Student: What is the target?

Tutor: It is a Cro/C1-type helix-turn-helix DNA-binding protein from Bacteroidales, possibly just one domain. The site spans helices and adjoining loops, mixing charged and hydrophobic side chains.

Student: Here is the target sequence: MEKSEVLKKIGSKISELRESRKMSLQDLCDKCDFEKPNLVRIEKGRNNLTIGTLLKICQGLDIKLVDIVDVE

And here is the starting nanobody: QVQLQESGGGLVQPGGSLTLSCAASGYLFRDYAMGWFRQAPGKENEGVAAISAYYDTTTYADSVKGRFTISRDNAKDTVYLRMNSLKPEDTAIYYCASLGYFTLRRDAVNYWGQGTQVTVSS

The predicted pose of the binder on its target:
């Protein structure tokens, strides 16, 4: 699986989990200390992700890392 | 069917202590944040305490910080509120709630409990 395809699938999963938990983009940004344009790019798969960034998102969503990264 | 059943409410003197319990069923309790909310007569429902699902994180309303402690037991699908140093202004119906995410905001509540009365009077 190509890197760009993985990033798009992870970003889509983040968006799905955020919306299912009744969180706005701003709600997740506040929890992760992100600017909204950065989170928008992450959810669209346009940013490379570090493990640190993934962990911040997991803490912000109150989910396990596997819930985001299981994209195959 | 989702059920949240509170217990442990009652009448207590100022300065006293109570522990509320909330037994959950009908959903994956361990995957969701939980909260306690209260409604005093003539006041709006307010968040009191919340606990995260995965990160051992808690938050409290300013009015109860240092006096109340939220905890959870995933083996029993139960969330607790230990209330110490109770004041007359803590008198309210206390509701357990399942949250969409870790917050004190009531608009994030997925499921409400039945409520249990706590009365603090001399």
């Amino acid at each position: 699986m190509e890197k760009s395809e993985v990033l798009k699938k992870i970003g889509s999963k983040i968006s799905e989990l955020r919306e299912s938990r009744k969180m706005s983009l701003q709600d997740l940004c506040d929890k992760c200390d992100f600017e909204k344009p950065n989170l928008v790019r992450i959810e669209k798969g346009r940013n490379n992700l570090t493990i640190g960034t993934l962990l911040k998102i997991c803490q912000g969503l109150d989910i396990k890392l596997v819930d985001i990264v299981d994209v195959e | 069917q989702v059920q949240l059943q509170e217990s442990g409410g009652g009448l207590v003197q100022p300065g006293g202590s109570l522990t509320l319990s909330c037994a959950a069923s009908g959903y994956l309790f361990r995957d969701y944040a939980m909260g306690w909310f209260r409604q005093a007569p003539g006041k709006e429902n307010e968040g009191v305490a919340a606990i995260s699902a995965y990160y051992d994180t808690t938050t409290y309303a300013d009015s109860v910080k240092g006096r109340f402690t939220i905890s959870r037991d995933n083996a029993k699908d139960t969330v607790y509120l230990r209330m110490n140093s109770l004041k007359p202004e803590d008198t309210a119906i206390y509701y357990c709630a399942s949250l969409g995410y870790f917050t004190l905001r009531r608009d994030a509540v997925n499921y409400w409990g039945q409520g249990t009365q706590v009365t603090v009077s001399s």

How do they meet?

Tutor: Structures and binding effects here are all inferred by computation, not observed. Numbering is sequential along each chain, rather than by an antibody scheme. The nanobody's CDR2 lies against target residues Cys58, Gln59 and Asp62 through Lys64. Its CDR3 meets target Arg21 through Met23 and Lys31, with binder Arg105 forming a salt bridge to target Asp27. Each round mutates the incumbent, the best design so far, and is compared with it.

Student: What does Tyr101Trp do in CDR3?

Tutor: It is predicted to boost binding and becomes the incumbent. Tyrosine touches target Arg21, Lys22, Met23 and Lys31, whereas tryptophan lies against Met23, Asp27 and Lys31. Its broader ring plausibly covers the methionine and the lysine's hydrocarbon stem better.

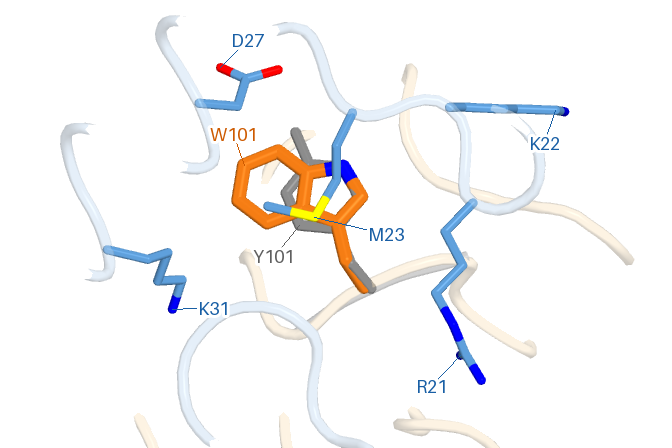
Tyr101Trp beside target Arg21, Lys22, Met23, Asp27 and Lys31, with the old side chain gray, the new orange and target residues blue. Each close-up shows one of several predicted models, with close polar atoms joined by dashes; only those that persist from model to model count as bonds in the text.

Student: What about Ser52Asn with Tyr54Asp in CDR2?

Tutor: The pair is predicted to diminish binding sharply. Ser52 only grazes target Asp62, but Tyr54 rests against Asp62, Ile63 and Lys64. The variant has no reliable placement. Losing the ring and putting a negative charge near Asp62 could explain this, though Asn52 may contribute.

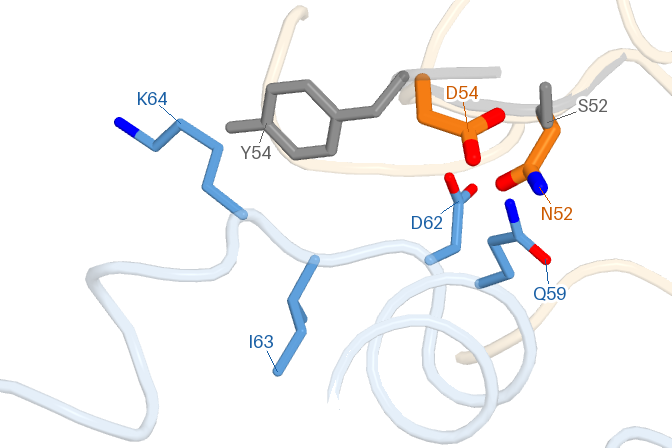
Tyr54Asp and Ser52Asn, overlaid on the earlier pose, near target Gln59, Asp62, Ile63 and Lys64.

Student: And Tyr32Trp in CDR1?

Tutor: Predicted binding is essentially unchanged, so Tyr32 stays. Tryptophan turns a glancing touch on target Arg21 into fuller contact, which apparently adds little.

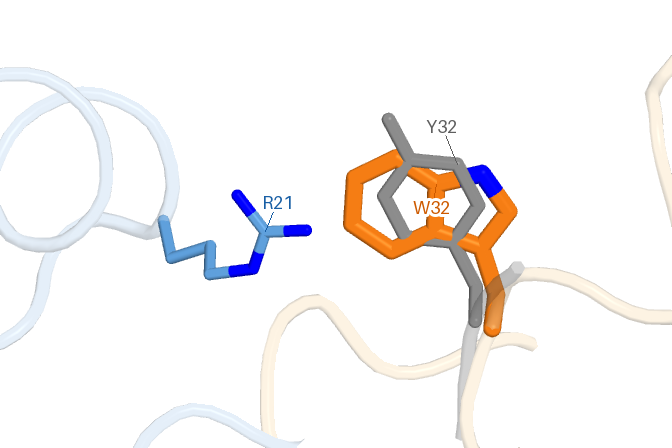
Tyr32Trp beside target Arg21.

Student: What happens with Tyr55Ala in CDR2?

Tutor: This is predicted to diminish binding greatly. Tyr55 nestles against target Cys58, Gln59 and Asp62 and hydrogen-bonds to the Ile63 backbone. Alanine has neither ring nor hydroxyl, and the complex becomes uncertain, suggesting that this tyrosine is an anchor.

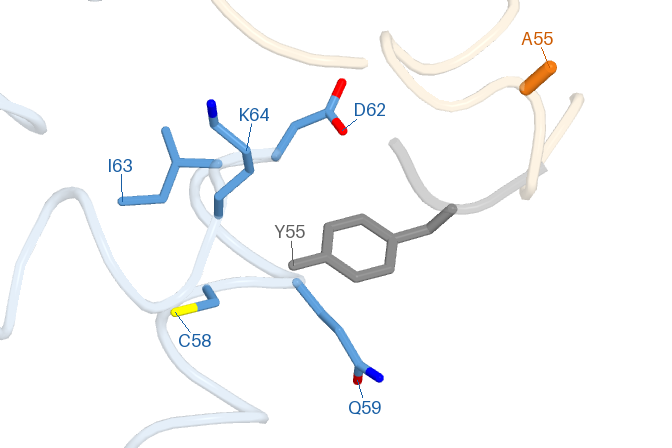
Tyr55Ala, overlaid on the earlier pose, near target Cys58, Gln59 and Asp62 through Lys64.

Student: How about Tyr54Phe with Gly100Ala?

Tutor: Together they are predicted to boost binding, giving a new incumbent. Phe54 keeps the backbone hydrogen bond to target Asp62 and the contacts with Asp62, Ile63 and Lys64, so the hydroxyl looks dispensable. In CDR3, Ala100 leans against target Arg21, where glycine makes a backbone hydrogen bond. Alanine may also stiffen the loop, but either mutation could be responsible.

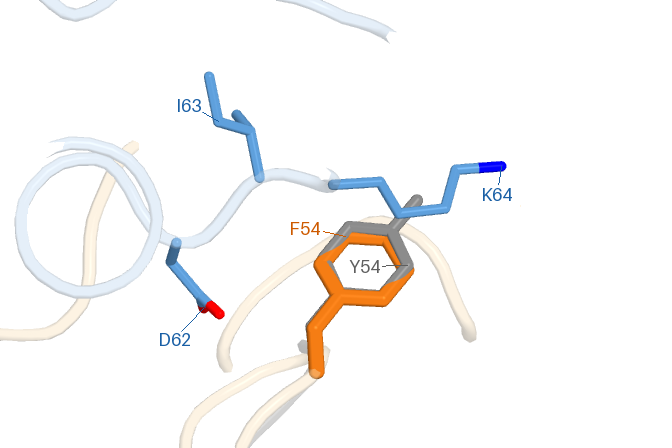
Tyr54Phe beside target Asp62, Ile63 and Lys64.

Student: Suppose we combine Ala33Thr, Ser52Lys and Tyr55Arg?

Tutor: That is predicted to diminish binding severely. Binder Ala33, in CDR1, and Ser52 only brush target Asp62, while Tyr55 supplies ring contacts and its hydrogen bond. No dependable pose emerges. Losing Tyr55 is a likely cause, given the alanine result, but the other mutations could add crowding.

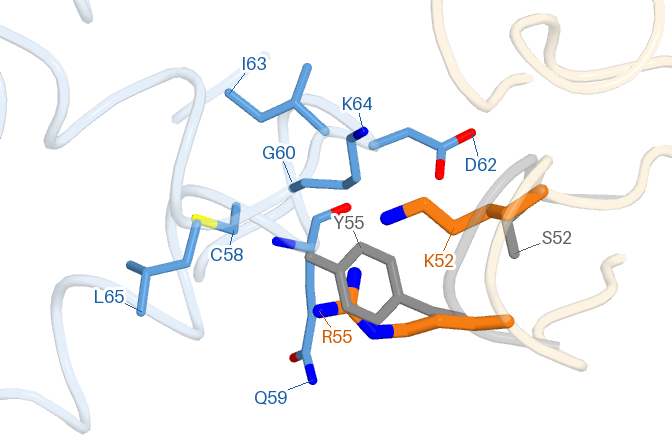
Tyr55Arg and Ser52Lys, overlaid on the earlier pose, near target Cys58 through Gly60 and Asp62 through Leu65.

Student: What of Ala53Leu in CDR2?

Tutor: Leucine is predicted to diminish binding substantially. The backbone hydrogen bond to target Asp62 survives, so the contacts don't explain the loss. Perhaps the loop has little room for a larger side chain.

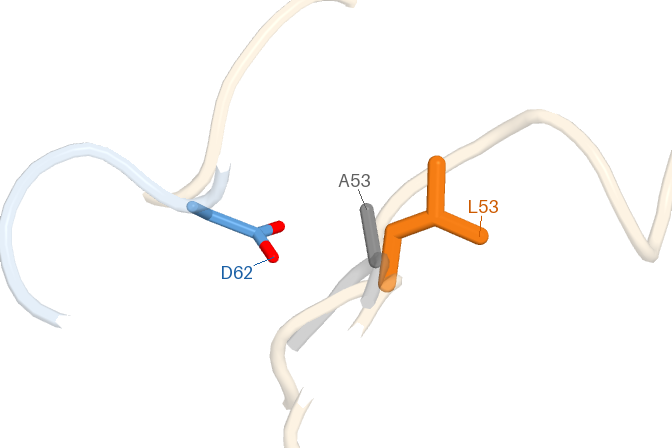
Ala53Leu beside target Asp62.

Student: And Ala33Gly with Ala53Glu?

Tutor: This pair is expected to diminish binding heavily. Ala33 skims target Asp62 and Ala53 bonds to it through the backbone, but the variant cannot be placed with confidence. Glutamate may be too bulky or be repelled by Asp62, and glycine may loosen CDR1.

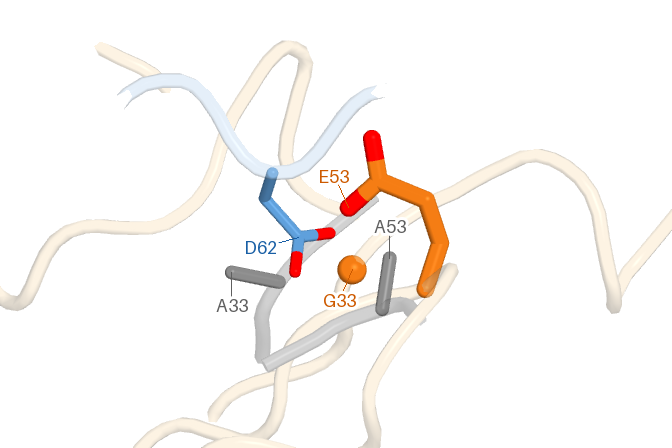
Ala53Glu and Ala33Gly near target Asp62.

Student: What does Thr57Arg do in CDR2?

Tutor: It leaves predicted binding about level and is not kept. Threonine has no lasting target contact, while arginine touches and hydrogen-bonds to target Gln59. Binder Tyr55 loses contact with target Asp62, possibly offsetting that gain.

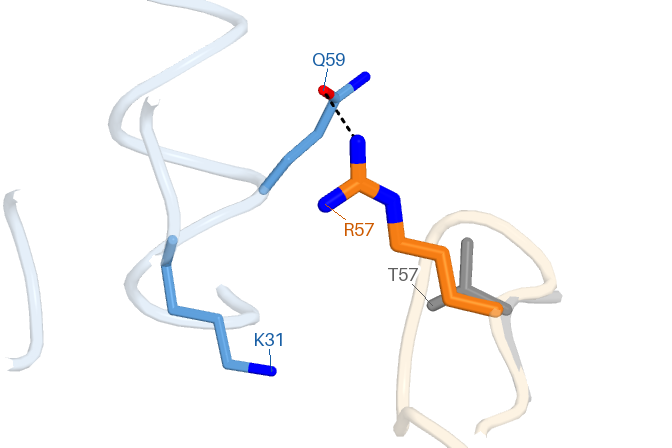
Thr57Arg near target Lys31 and Gln59.

Student: How does Ala33Pro fare?

Tutor: Proline is predicted to diminish binding. Like alanine, it hardly reaches target Asp62, but other contacts shift. Binder Ser52 now meets Asp62, and Trp101 leaves target Met23, Asp27 and Lys31 for Lys22 and a hydrogen bond to the Arg21 backbone. That looks like a poor trade for the ring.

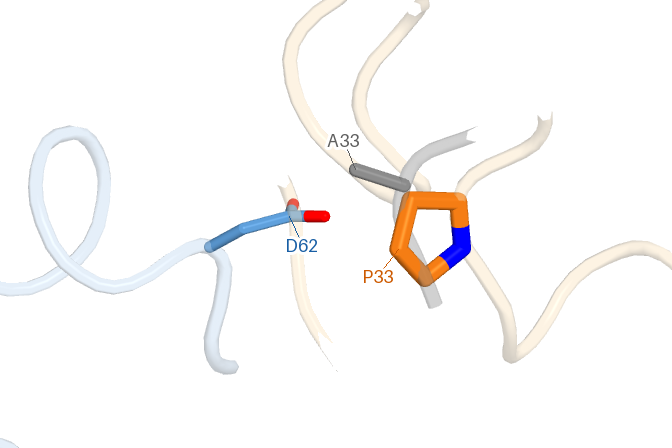
Ala33Pro near target Asp62.

Student: What about Ala53Lys?

Tutor: It is predicted to diminish binding steeply. Lysine keeps the backbone bond and adds contact with target Asp62, as does binder Ser52, but Trp101 shifts just as it does with Pro33. Opposite charges are evidently not enough; as with leucine, bulk may be the problem.

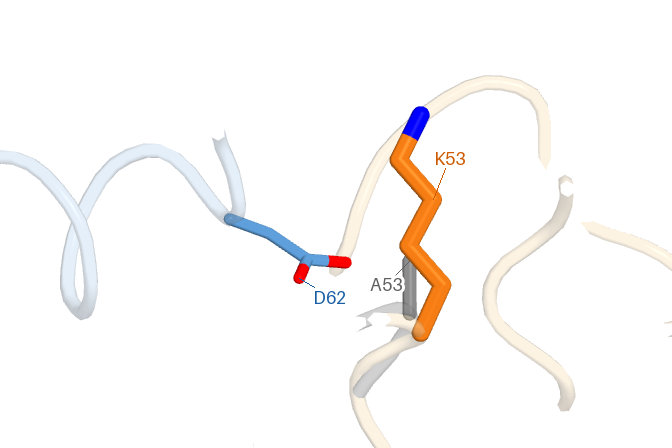
Ala53Lys beside target Asp62.

Student: And Ser52Thr, Trp101Phe and Thr103Leu together?

Tutor: They are predicted to diminish binding considerably. Thr52 makes fuller contact with target Asp62, and Leu103, in CDR3, newly reaches target Met23. Binder Phe102 also gains contact with target Lys31, and Arg105 bonds to the target's Lys22 backbone. However, Phe101 retains only target Arg21, giving up Met23, Asp27 and Lys31. The smaller ring is a plausible cause, though not an isolated one.

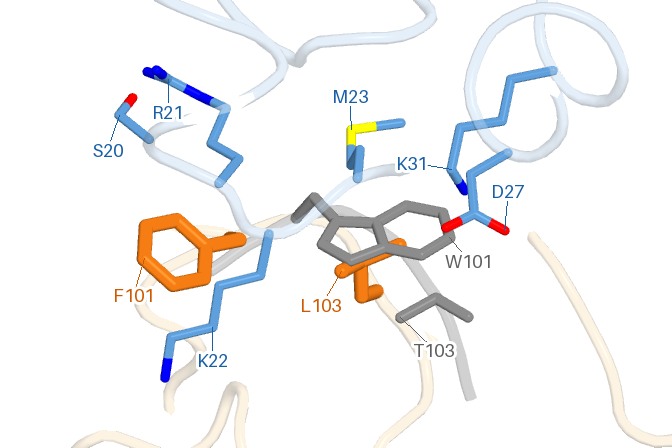
Trp101Phe and Thr103Leu near target Ser20 through Met23, Asp27 and Lys31.

Student: What comes of Ala100Met with Phe102Lys in CDR3?

Tutor: The prediction is that they diminish binding. Met100 keeps alanine's contact with target Arg21, adds a backbone hydrogen bond to it and reaches Lys22. Lys102 preserves phenylalanine's backbone bond to target Lys31 but brings a positive charge close to that lysine. Repulsion may outweigh the added contacts.

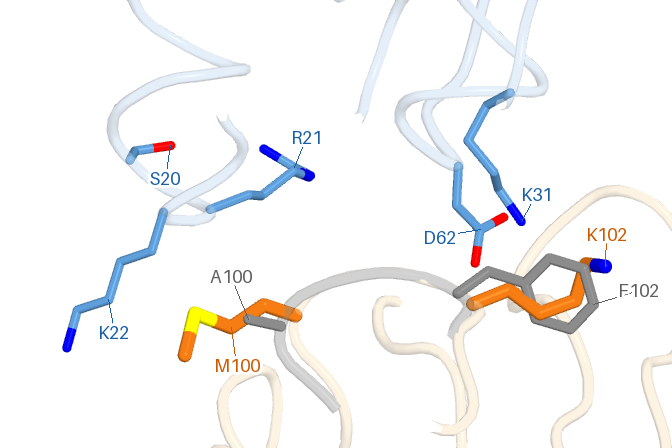
Ala100Met and Phe102Lys near target Ser20 through Lys22, Lys31 and Asp62.

Student: What if we apply Phe54Tyr and Trp101Tyr?

Tutor: Restoring both tyrosines is predicted to diminish binding. Position 54 keeps its contacts, whereas Tyr101 touches only target Arg21, losing Met23, Asp27 and Lys31. This agrees with the first round's preference for tryptophan, without settling the effect of position 54.

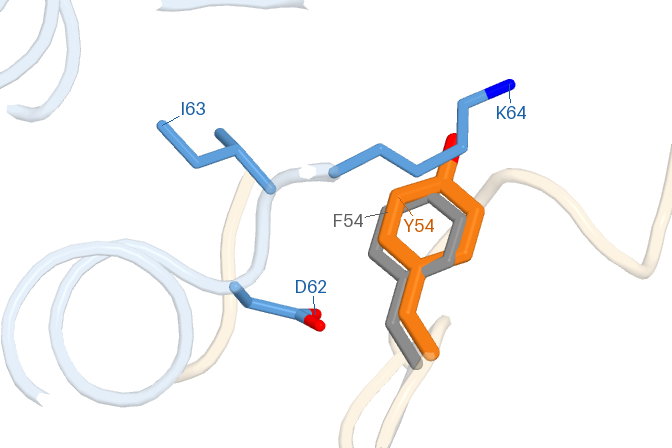
Phe54Tyr beside target Asp62, Ile63 and Lys64.

Student: How about Tyr55Pro, Phe102Trp and Arg105His?

Tutor: These are predicted to diminish binding drastically, and no trustworthy arrangement results. Proline removes the Tyr55 anchor, histidine is poorly suited to replace the salt bridge to target Asp27, and tryptophan adds bulk where Phe102's backbone bonds to target Lys31. Their effects cannot be separated.

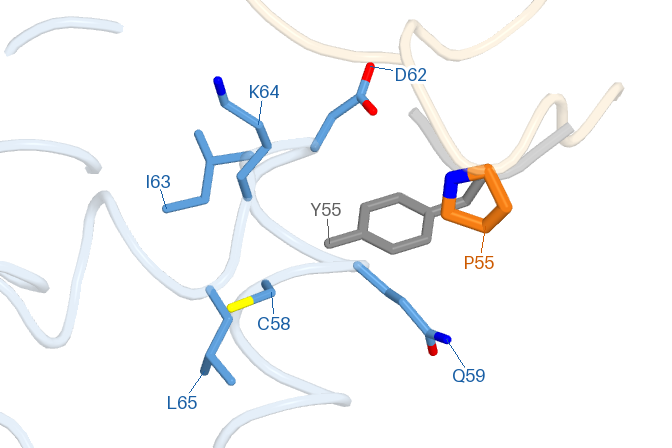
Tyr55Pro, overlaid on the earlier pose, near target Cys58, Gln59 and Asp62 through Leu65.

Student: And Ala53Gly with Phe54Tyr and Trp101Tyr?

Tutor: This set is predicted to diminish binding greatly. With the pose unresolved, neither CDR2's bonds to target Asp62 nor the ring contacts can be confirmed. The two tyrosines alone cost less, which implicates glycine, perhaps through excess loop flexibility.

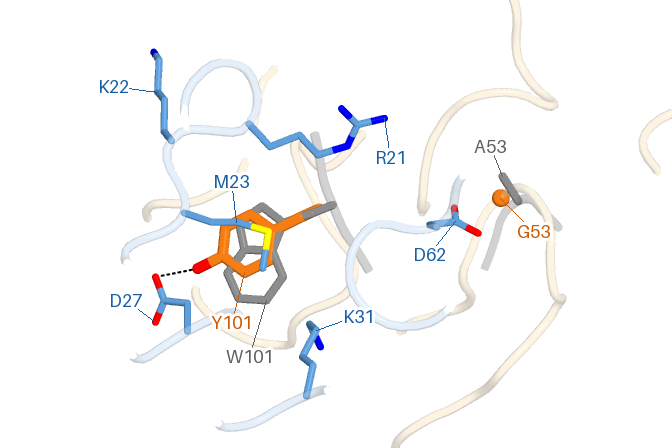
Trp101Tyr and Ala53Gly near target Arg21 through Met23, Asp27, Lys31 and Asp62.

Student: What do Asp31Asn, Thr57Arg and Thr59Glu do?

Tutor: They are predicted to boost binding, and all enter the incumbent. None of the original residues holds a steady target contact, nor does binder Asn31 in CDR1. In CDR2, Glu59 forms a salt bridge with target Lys31. Arg57 hydrogen-bonds to the backbone of target Gln59, though it also lies near that positive lysine, and Tyr55 loses contact with target Asp62. Since Thr57Arg alone is neutral, the salt bridge is an attractive explanation, but Asn31 may contribute.

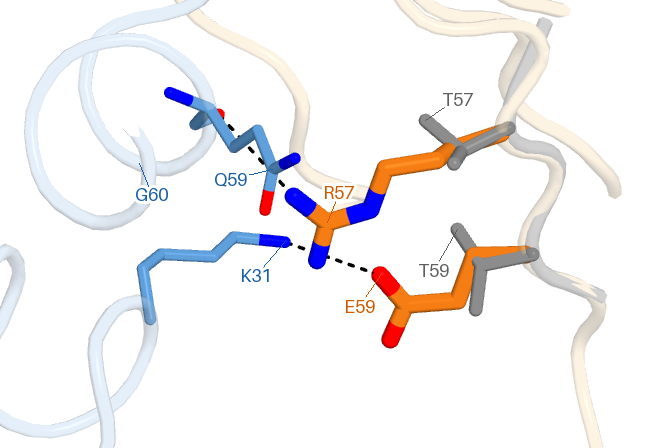
Thr57Arg and Thr59Glu near target Lys31, Gln59 and Gly60.

Student: What about Arg57Ile?

Tutor: Isoleucine is predicted to diminish binding, so arginine stays. It rests against target Gln59, removes the like-charge pairing with target Lys31 and lets Tyr55 regain Asp62, but forfeits the hydrogen bond. With binder Glu59 present, that bond may be worth more than relieving the repulsion.

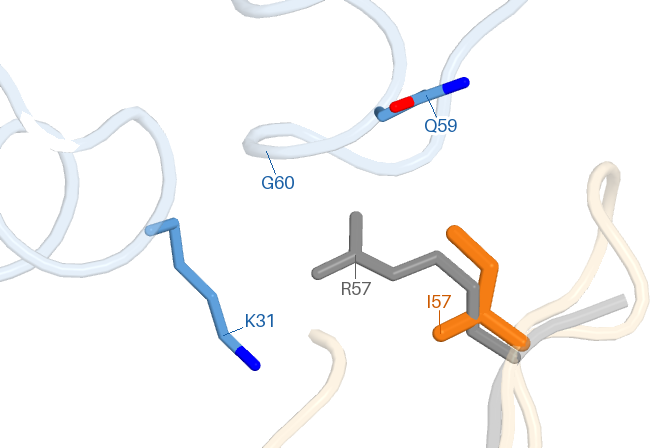
Arg57Ile near target Lys31, Gln59 and Gly60.

Student: Which design is best overall?

Tutor: The one carrying Asp31Asn, Tyr54Phe, Thr57Arg, Thr59Glu, Gly100Ala and Tyr101Trp. Together these are predicted to boost binding greatly over the start, with a moderately confident interface.

Its sequence is: QVQLQESGGGLVQPGGSLTLSCAASGYLFRNYAMGWFRQAPGKENEGVAAISAFYDRTEYADSVKGRFTISRDNAKDTVYLRMNSLKPEDTAIYYCASLAWFTLRRDAVNYWGQGTQVTVSS

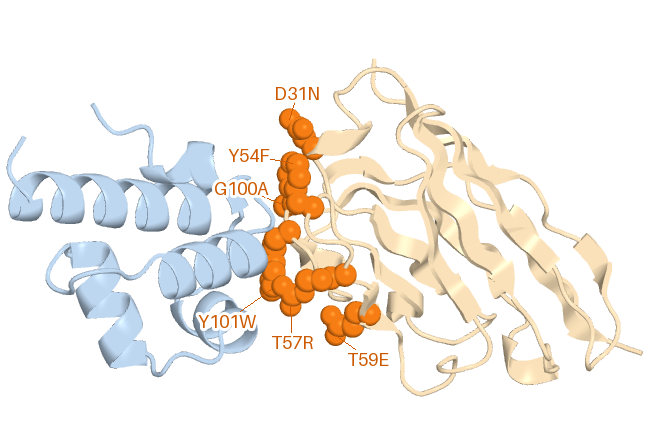
The final complex, with the target pale blue, the binder pale orange and side chains differing from the start as orange spheres.

Student: So what does this target want from a binder?

Tutor: The predictions favor aromatic rings at three binder positions: Phe54 against target Asp62 through Lys64, Tyr55 against Cys58 and Gln59 with a bond to the Ile63 backbone, and Trp101 across Arg21, Met23, Asp27 and Lys31. Around them, the favored design pairs binder Arg105 with target Asp27 and binder Glu59 with target Lys31, while Arg57 bonds to the target's Gln59 backbone. Backbone bonds from binder Ala53 and Phe54 hold target Asp62, and one from Phe102 holds target Lys31.

The predictions argue against replacing Ala53 or Tyr55, shrinking Trp101 or putting proline at binder position 33. More tentatively, they discourage acidic side chains beside target Asp62 and lysine at binder position 102. Extra contacts seem to be worth little if the main rings lose their places.